Antibody substitutions against a bacterial acyltransferase

The target is a bacterial acyltransferase. The site considered here is a surface of loops and short strands, with a mixture of hydrophobic and charged side chains.

Target sequence: MPPNPYNAHARITGEPVIGEGTWIGAFTVLDGGGGLLRIGDGCDIAAGAQIYTHSSMRRCVSGRAYGAVDREAVSIGNHVFVGPHVTIMPGVSVGDSAAILAGSVVTRDVAARSLVAGVPARPIGHLDIDGAEVRVVYHRAEQDPGTAV

Starting antibody Fv: VH: EVQLQESGPSLVKPSQTLSLTCSVTGDSVTSGLKSWIRKFPGNKLEYMGYIFEDGEILYHPSLKSRISITRDTSKNQYYLQLNSVTTEDTATYYCASRNNAVWGAGTTVTVSS VL: DIVLTQSPATLSVTPGDSVSLSCRASQSVKEALHWYQQKSHESPRLLIKYVDLLESGIPSRFSGSGSGTDFTLSINSVETEDFGMYFCQQAKRSPRTFGGGTKLEIK

Predicted structure:
Amino acid sequence: MPPNPYNAHARITGEPVIGEGTWIGAFTVLDGGGGLLRIGDGCDIAAGAQIYTHSSMRRCVSGRAYGAVDREAVSIGNHVFVGPHVTIMPGVSVGDSAAILAGSVVTRDVAARSLVAGVPARPIGHLDIDGAEVRVVYHRAEQDPGTAV
Amino acid sequence: EVQLQESGPSLVKPSQTLSLTCSVTGDSVTSGLKSWIRKFPGNKLEYMGYIFEDGEILYHPSLKSRISITRDTSKNQYYLQLNSVTTEDTATYYCASRNNAVWGAGTTVTVSS
Amino acid sequence: DIVLTQSPATLSVTPGDSVSLSCRASQSVKEALHWYQQKSHESPRLLIKYVDLLESGIPSRFSGSGSGTDFTLSINSVETEDFGMYFCQQAKRSPRTFGGGTKLEIK
């Protein structure tokens, strides 16, 4: 078995690039074996989060008439918070210092310093960051979702 | 230290099958993505295909009908077969691992009568 | 297929010059763009992965920048050992493709 220098209960496949200081929680899936996966420096990938770089959906639903597994790279920037049980789908890019709230399913790119939530995940605000001061600015139509993990 | 070395014929006649072997040392052939890449005269590089850790294979669409990539875990090797070669398959063939961080030395194959 | 167009095809410079090599993609590859060097009689060598991450053992005079469709490899103060071919490669979508290369040669 190849060594796993991270949490013993994380499933890491392929050879993803994982930046310095990034924390990987238990029961995570980091799929670098389907397509390319990059995770930057200082991220938190919370327990139960799953990041996929491939999908067999078309192969399955077509009864294998569509014979290929679809593969697309995923890139996660620096200092990104990936909340517990977040799912990130193939082809997504997540910008630096974004926060993805618990249980979200990310099917589209996440801008830097964006706060996103839901299934499918949508921007609900952004983050103003000044050193240790972090202020959450919600969109006018969004309500405060409570304390993020 | 991971090392890869290609072996096989340097001359293949048109319509024959080109068969190459990549011998892997310092790493398991099942660890990480393993690939075949070729460089044509004129410095054009082409990613021919690769084998994933779980054994699934992805081929370049233009080669799909005549390419085969396989591996043998007991010998720690993986292989390229290219059927029905023409002079346009003349190239230097490389095997590569670790997302192309490690390359073999390359083997030049000429397709000629 | 995603086509990568490198320019210029050939760049003639004197050691000590600083240079920039361009790679343009036919559609966005986001950050899945890598750079390789190949000297005469050698295998390609990975220089930079994911646009700007320098591979271990590569001198700091090499750097990368860009995103989406436009990417640049920069070499500050070219050394005689830097002459050779430079290729970009995308890994966003299958098939993974290479650019046509830029030859860096002594003036």

All structures here are predicted, and every statement about binding is computed from their interfaces rather than measured. Residues are numbered sequentially along each chain. Antibody residues are labelled heavy or light, and the binding loops are called CDRs. The starting design, which has no reliable pose on the target, is the first parent sequence, meaning the best design so far.

Variant 1. Heavy Glu56 to Leu in CDR-H2, with light Tyr50 to Phe and Leu53 to Ala in CDR-L2, is predicted to bind more weakly than the parent sequence. The substitutions remove a charge, a hydroxyl and some hydrophobic bulk. Neither design has a dependable pose, so no contact explains the loss.

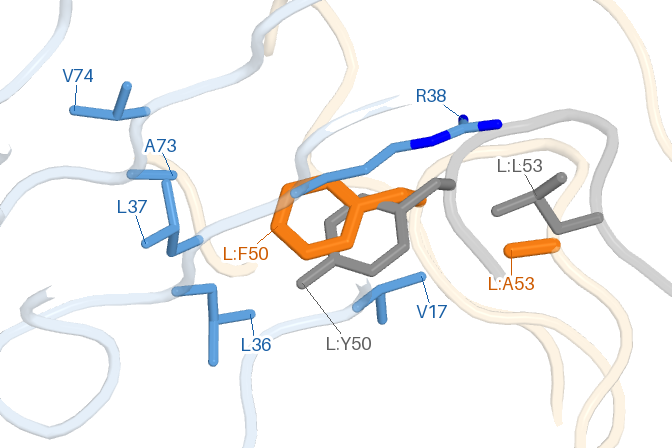
Light Tyr50 to Phe and Leu53 to Ala, with old side chains in gray, new ones in orange and target residues, including Val17, Leu36 and Arg38, in blue. Dashes in these pictures mark polar contacts in a single prediction; the description keeps to bonds found in a majority of the models.

Variant 2. Light Leu53 to Phe in CDR-L2 and light Ala91 to Val in CDR-L3 give weaker predicted binding. Both enlarge a hydrophobic side chain, which generally pays only where there is room. With the placement still uncertain, that fit cannot be judged.

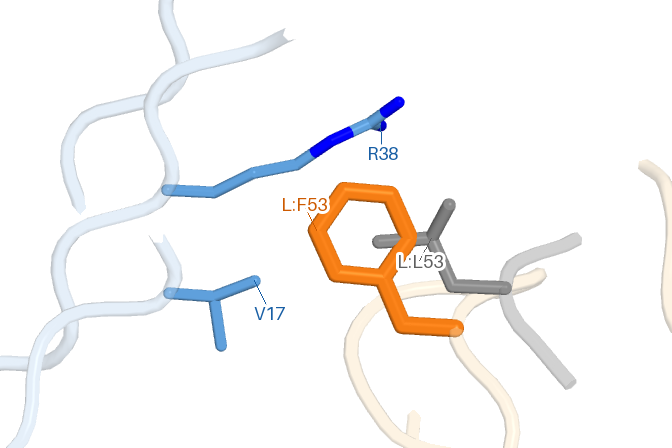
Light Leu53 to Phe, with target Val17 and Arg38.

Variant 3. With light Glu31 to Asn in CDR-L1 and light Lys49 to Tyr in the framework, the antibody is expected to bind more weakly. An acid and a base both become neutral, but there is no trustworthy complex to show whether either loses a partner.

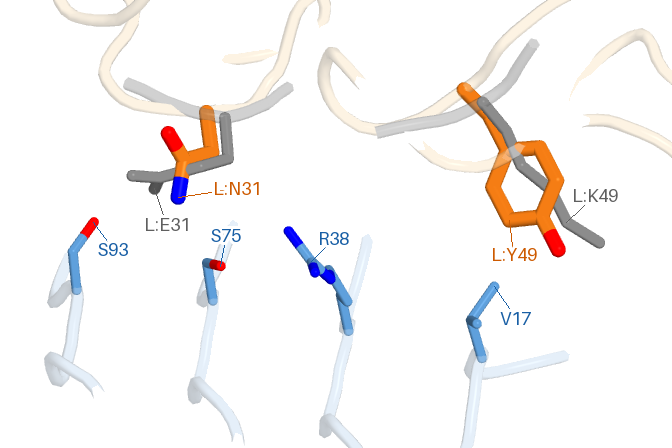
Light Glu31 to Asn and Lys49 to Tyr, with target Val17, Arg38, Ser75 and Ser93.

Variant 4. Light Tyr50 to Gly in CDR-L2 joins light Ala91 to Phe and Arg93 to Val in CDR-L3, and predicted binding weakens. One loop loses an aromatic ring, while the other gains a ring and loses a charge. The pose remains unresolved, as does the cause.

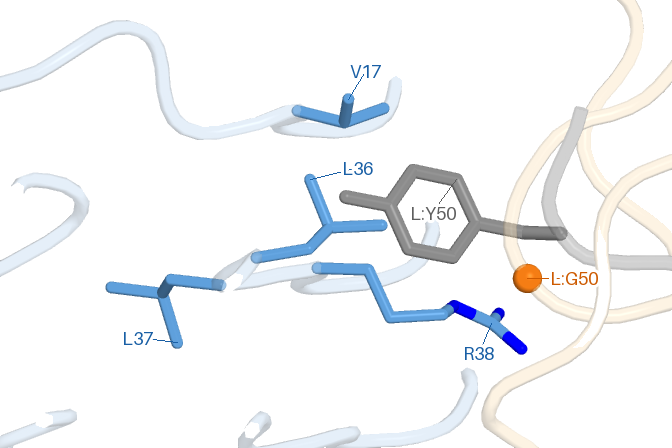
Light Tyr50 to Gly, with target Val17, Leu36, Leu37 and Arg38.

Variant 5. Heavy Glu53 to Ser, alone in CDR-H2, is predicted to bind more weakly. Here the result belongs to a single substitution, although without a settled pose it is unclear whether glutamate's charge or its length matters.

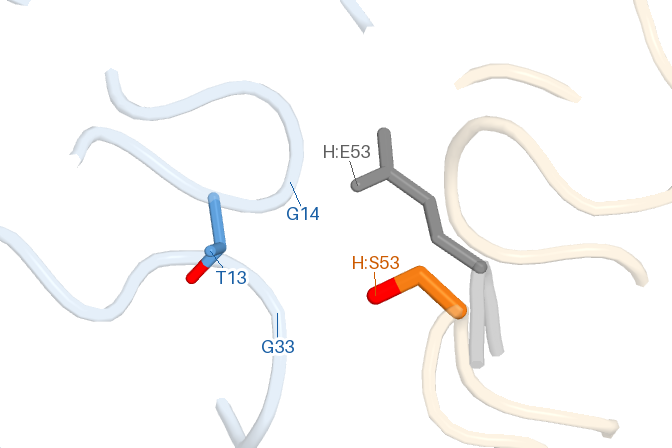
Heavy Glu53 to Ser, with target Thr13, Gly14 and Gly33.

Variant 6. Pairing heavy Phe52 to Leu in CDR-H2 with light Lys30 to Gln in CDR-L1 weakens computed binding. A ring and a positive charge disappear together, again with no reliable contacts to interpret. The starting design remains the parent sequence.

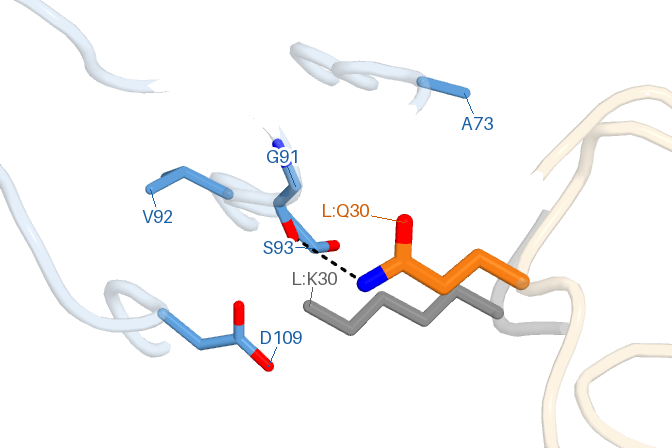
Light Lys30 to Gln, with target Gly91, Ser93 and Asp109.

Variant 7. Heavy Ser31 to Lys in CDR-H1, with light Lys92 to Gln in CDR-L3, is predicted to bind more tightly, and a well-defined pose appears. Light Gln92 pairs its backbone with that of target Ala73 and makes a further hydrogen bond to the same backbone. Heavy Lys31 has no consistent target contact. This suggests that the glutamine matters more, though the pair is not separated. Both substitutions enter the parent sequence.

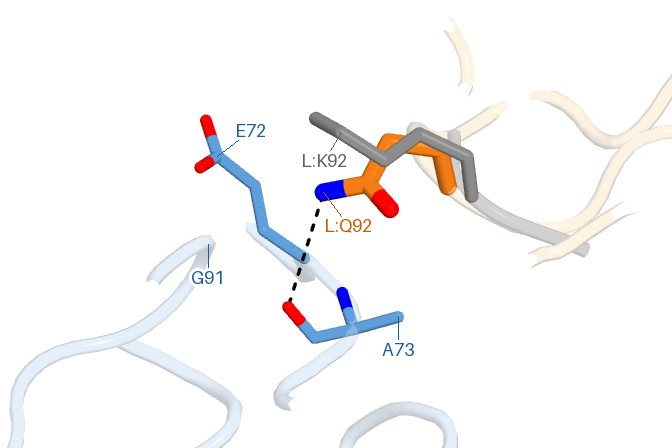
Light Lys92 to Gln, with target Glu72, Ala73 and Gly91.

Variant 8. Heavy Glu56 to Val in CDR-H2 and heavy Arg98 to Tyr in CDR-H3 make predicted binding much weaker. In the parent sequence, heavy Glu56 forms salt bridges with target Arg59 and Arg71, while heavy Arg98 lies against target Glu15 and pairs with its charge. Neutral replacements cannot keep these bridges, which may explain why the defined pose is lost.

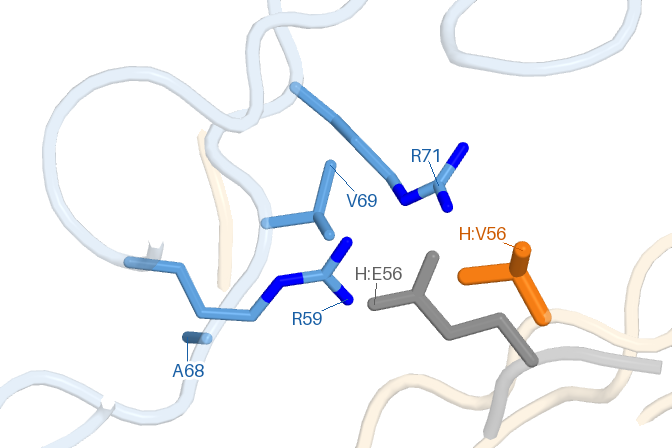
Heavy Glu56 to Val, with target Arg59, Val69 and Arg71.

Variant 9. Carrying heavy Phe52 to Arg in CDR-H2 and light Arg96 to His in CDR-L3, this variant is expected to bind far more weakly. The original phenylalanine rests on target Gly33, Gly34 and Arg71, and light Arg96 leans on target Leu36. A new arginine might repel target Arg71, and the shorter histidine might not reach target Leu36. The variant has no reliable pose in which to check either idea.

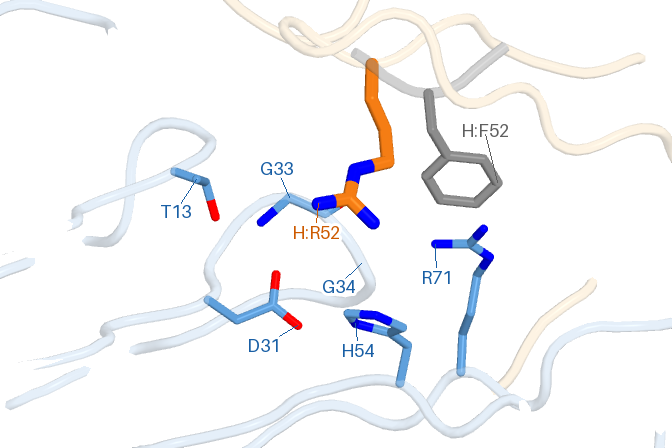
Heavy Phe52 to Arg, with target Gly33, Gly34 and Arg71.

Variant 10. Heavy Arg98 to Tyr, now with light Lys30 to His, is predicted to bind much more weakly. In the parent sequence, light Lys30 forms a salt bridge with target Asp109 and a hydrogen bond to the backbone of target Gly91. Histidine is shorter and mostly neutral, and tyrosine cannot form a salt bridge with target Glu15. Losing these charge pairs plausibly accounts for the uncertain pose.

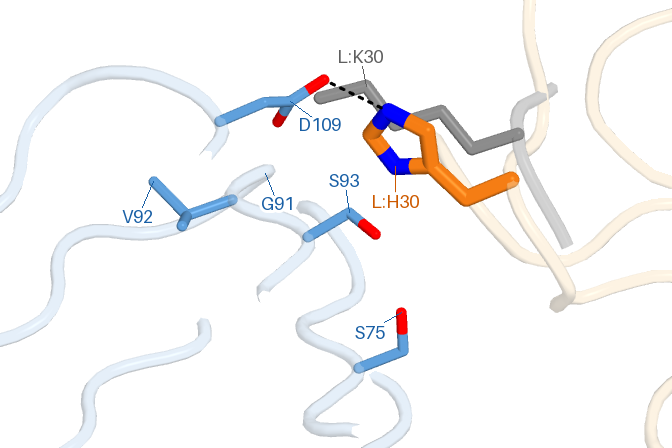
Light Lys30 to His, with target Gly91, Ser93 and Asp109.

Variant 11. Heavy Phe52 to Leu and heavy Arg98 to Glu sharply weaken modelled binding and leave no clear pose. Leucine lacks the flat face that suits target Gly33, Gly34 and Arg71, while glutamate would put an acid opposite target Glu15. Every replacement of heavy Arg98 so far accompanies a large loss, but always alongside another substitution, so its own share is unknown.

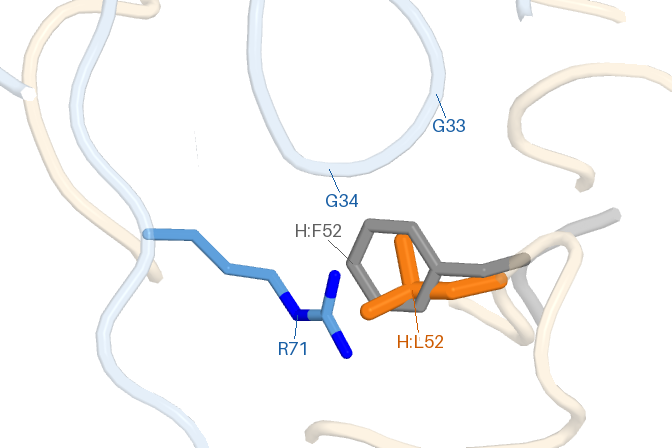
Heavy Phe52 to Leu, with target Gly33, Gly34 and Arg71.

Variant 12. With light Ala91 to Val and Gln92 to Glu, neighbours in CDR-L3, the antibody is predicted to bind far more weakly and loses its defined placement. Light Ala91 sits against target Leu36 in the parent sequence, so branched valine may crowd that spot and disturb the adjacent backbone pairing with target Ala73. Glutamate may also be unwelcome near target Glu72.

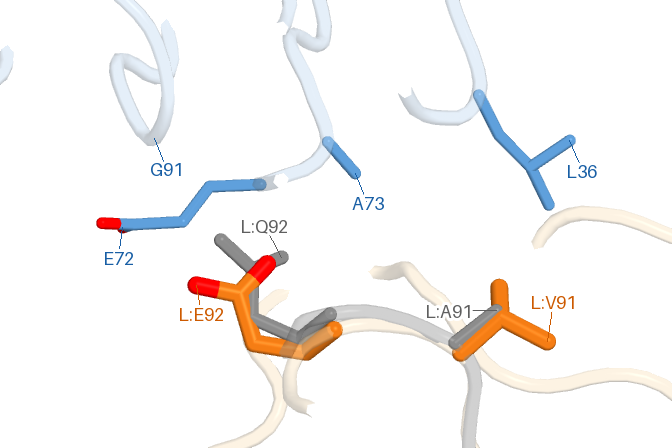
Light Gln92 to Glu and Ala91 to Val, with target Leu36, Glu72, Ala73 and Gly91.

Variant 13. Heavy Gly32 to Glu in CDR-H1, heavy Glu56 to Asp and light Tyr50 to Leu leave predicted binding about the same. Unlike the glycine, heavy Glu32 touches target Glu15, but this brings like charges together. Heavy Asp56 bridges to target Arg71 and no longer to Arg59. Light Leu50 covers target Val17, Leu36 and Arg38 as tyrosine does, suggesting that a ring is not essential there. Elsewhere, light His34 loses its packing on target Leu36, and light Gln92 its extra hydrogen bond. Gains and losses may cancel, and the parent sequence stays.

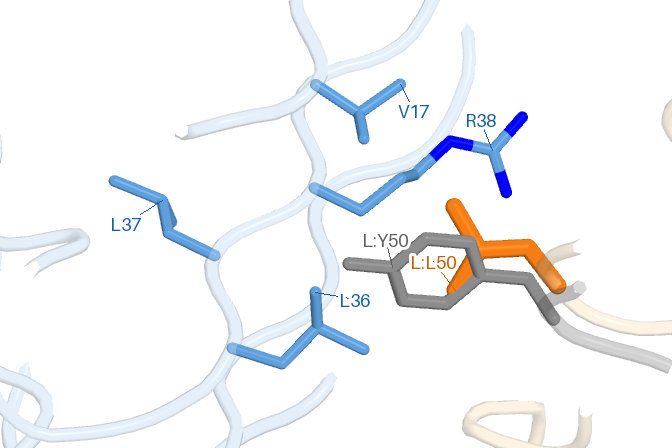
Light Tyr50 to Leu, with target Val17, Leu36, Leu37 and Arg38.

Variant 14. Heavy Glu56 to Asp with light Gln92 to Met is predicted to bind more tightly. The shorter acid here keeps the bridges to target Arg59 and Arg71. Methionine preserves the backbone pairing with target Ala73 and trades glutamine's extra hydrogen bond for packing against target Gly91, while heavy Phe52 slips off target Gly34. A flexible nonpolar side chain may suit the exposed surface of target Gly91, though either substitution could supply the gain. Both are carried forward.

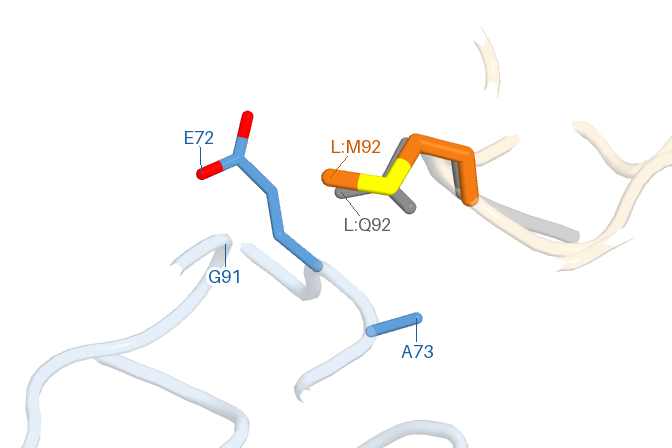
Light Gln92 to Met, with target Glu72, Ala73 and Gly91.

Variant 15. Heavy Asn99 to Ile in CDR-H3 and light Arg93 to Phe in CDR-L3 produce much weaker computed binding and no dependable pose. In the parent sequence, heavy Asn99 touches target Leu36, and light Arg93 lies along target Glu72 in a salt bridge. Phenylalanine cannot replace that charge, and isoleucine may fit poorly despite having a hydrophobic neighbour.

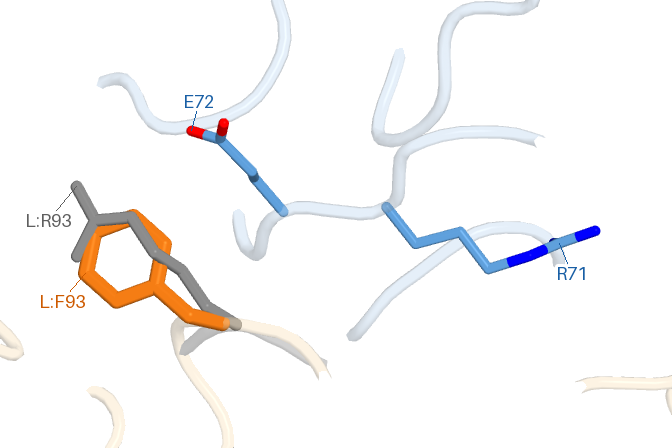
Light Arg93 to Phe, with target Arg71 and Glu72.

Variant 16. Light Ala91 to Gly, on its own, is predicted to bind more tightly and joins the parent sequence. Alanine packs against target Leu36, whereas glycine only grazes target Leu36 and Ala73, so added contact does not explain the gain. Removing the methyl group may relieve crowding or let CDR-L3 relax. This agrees with the losses for valine and phenylalanine here, although those variants carry other substitutions.

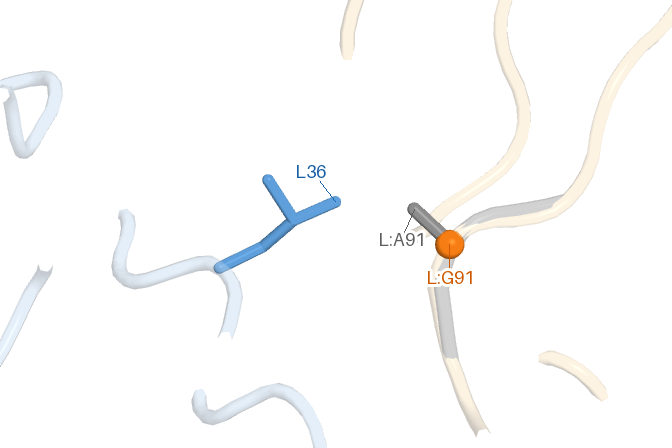
Light Ala91 to Gly, with target Leu36.

Variant 17. Heavy Lys34 to Arg in CDR-H1, light Tyr50 to Phe in CDR-L2 and light Pro95 to Ser in CDR-L3 tighten predicted binding, and all are kept. Light Phe50 retains target Val17, Leu36 and Arg38 and also reaches Leu37, consistent with a nonpolar ring suiting this patch. The other two positions make no lasting target contact before or after, but could influence loop shape. Some packing is lost: heavy Arg98 on target Glu15, heavy Asn99 on target Leu36, and light Arg93 on target Glu72. Phenylalanine cannot take sole credit, and it also appears in the unsuccessful variant 1, in a different background.

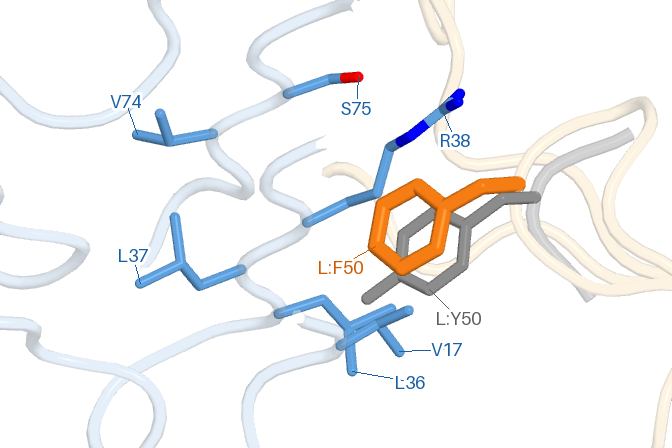
Light Tyr50 to Phe, with target Val17, Leu36, Leu37 and Arg38.

Variant 17 is the best design overall, with a confidently modelled interface and far tighter predicted binding than the start. It carries heavy Lys31, Arg34 and Asp56, and light Phe50, Gly91, Met92 and Ser95.

Final sequence: VH: EVQLQESGPSLVKPSQTLSLTCSVTGDSVTKGLRSWIRKFPGNKLEYMGYIFEDGDILYHPSLKSRISITRDTSKNQYYLQLNSVTTEDTATYYCASRNNAVWGAGTTVTVSS VL: DIVLTQSPATLSVTPGDSVSLSCRASQSVKEALHWYQQKSHESPRLLIKFVDLLESGIPSRFSGSGSGTDFTLSINSVETEDFGMYFCQQGMRSSRTFGGGTKLEIK

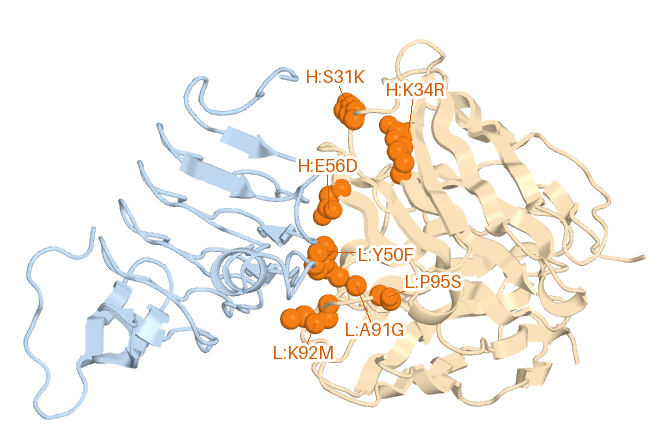
The whole final complex, with the target in pale blue, the antibody in pale orange and side chains that differ from the start as orange spheres.

Against this target, the predictions favor nonpolar packing supported by matched charges. Light position 50 suits a sizeable hydrophobic side chain over target Val17, Leu36, Leu37 and Arg38, helped by light His34, Lys49, Leu53 and Arg96. In CDR-L3, they favor glycine at light 91 and an uncharged residue such as methionine at light 92, whose backbone pairs with target Ala73. Heavy Phe52 supplies a flat ring against target Arg71.

The favored charges are an acid at heavy 56 for target Arg71, and long basic side chains at heavy 98, light 30 and light 93 for target Glu15, Asp109 and Glu72, respectively. Light Asp52, never varied, bridges to target Arg38. Polar residues complete the interface, with light Glu31 hydrogen bonding to target Ser93 and heavy Asn99 to the backbone of target Glu15.

The predictions argue against neutralizing or reversing the paired charges, replacing the ring at heavy 52, enlarging light 91 or placing an acid at light 92. Most of this evidence comes from combined substitutions, so it supports the overall pattern more firmly than any one position.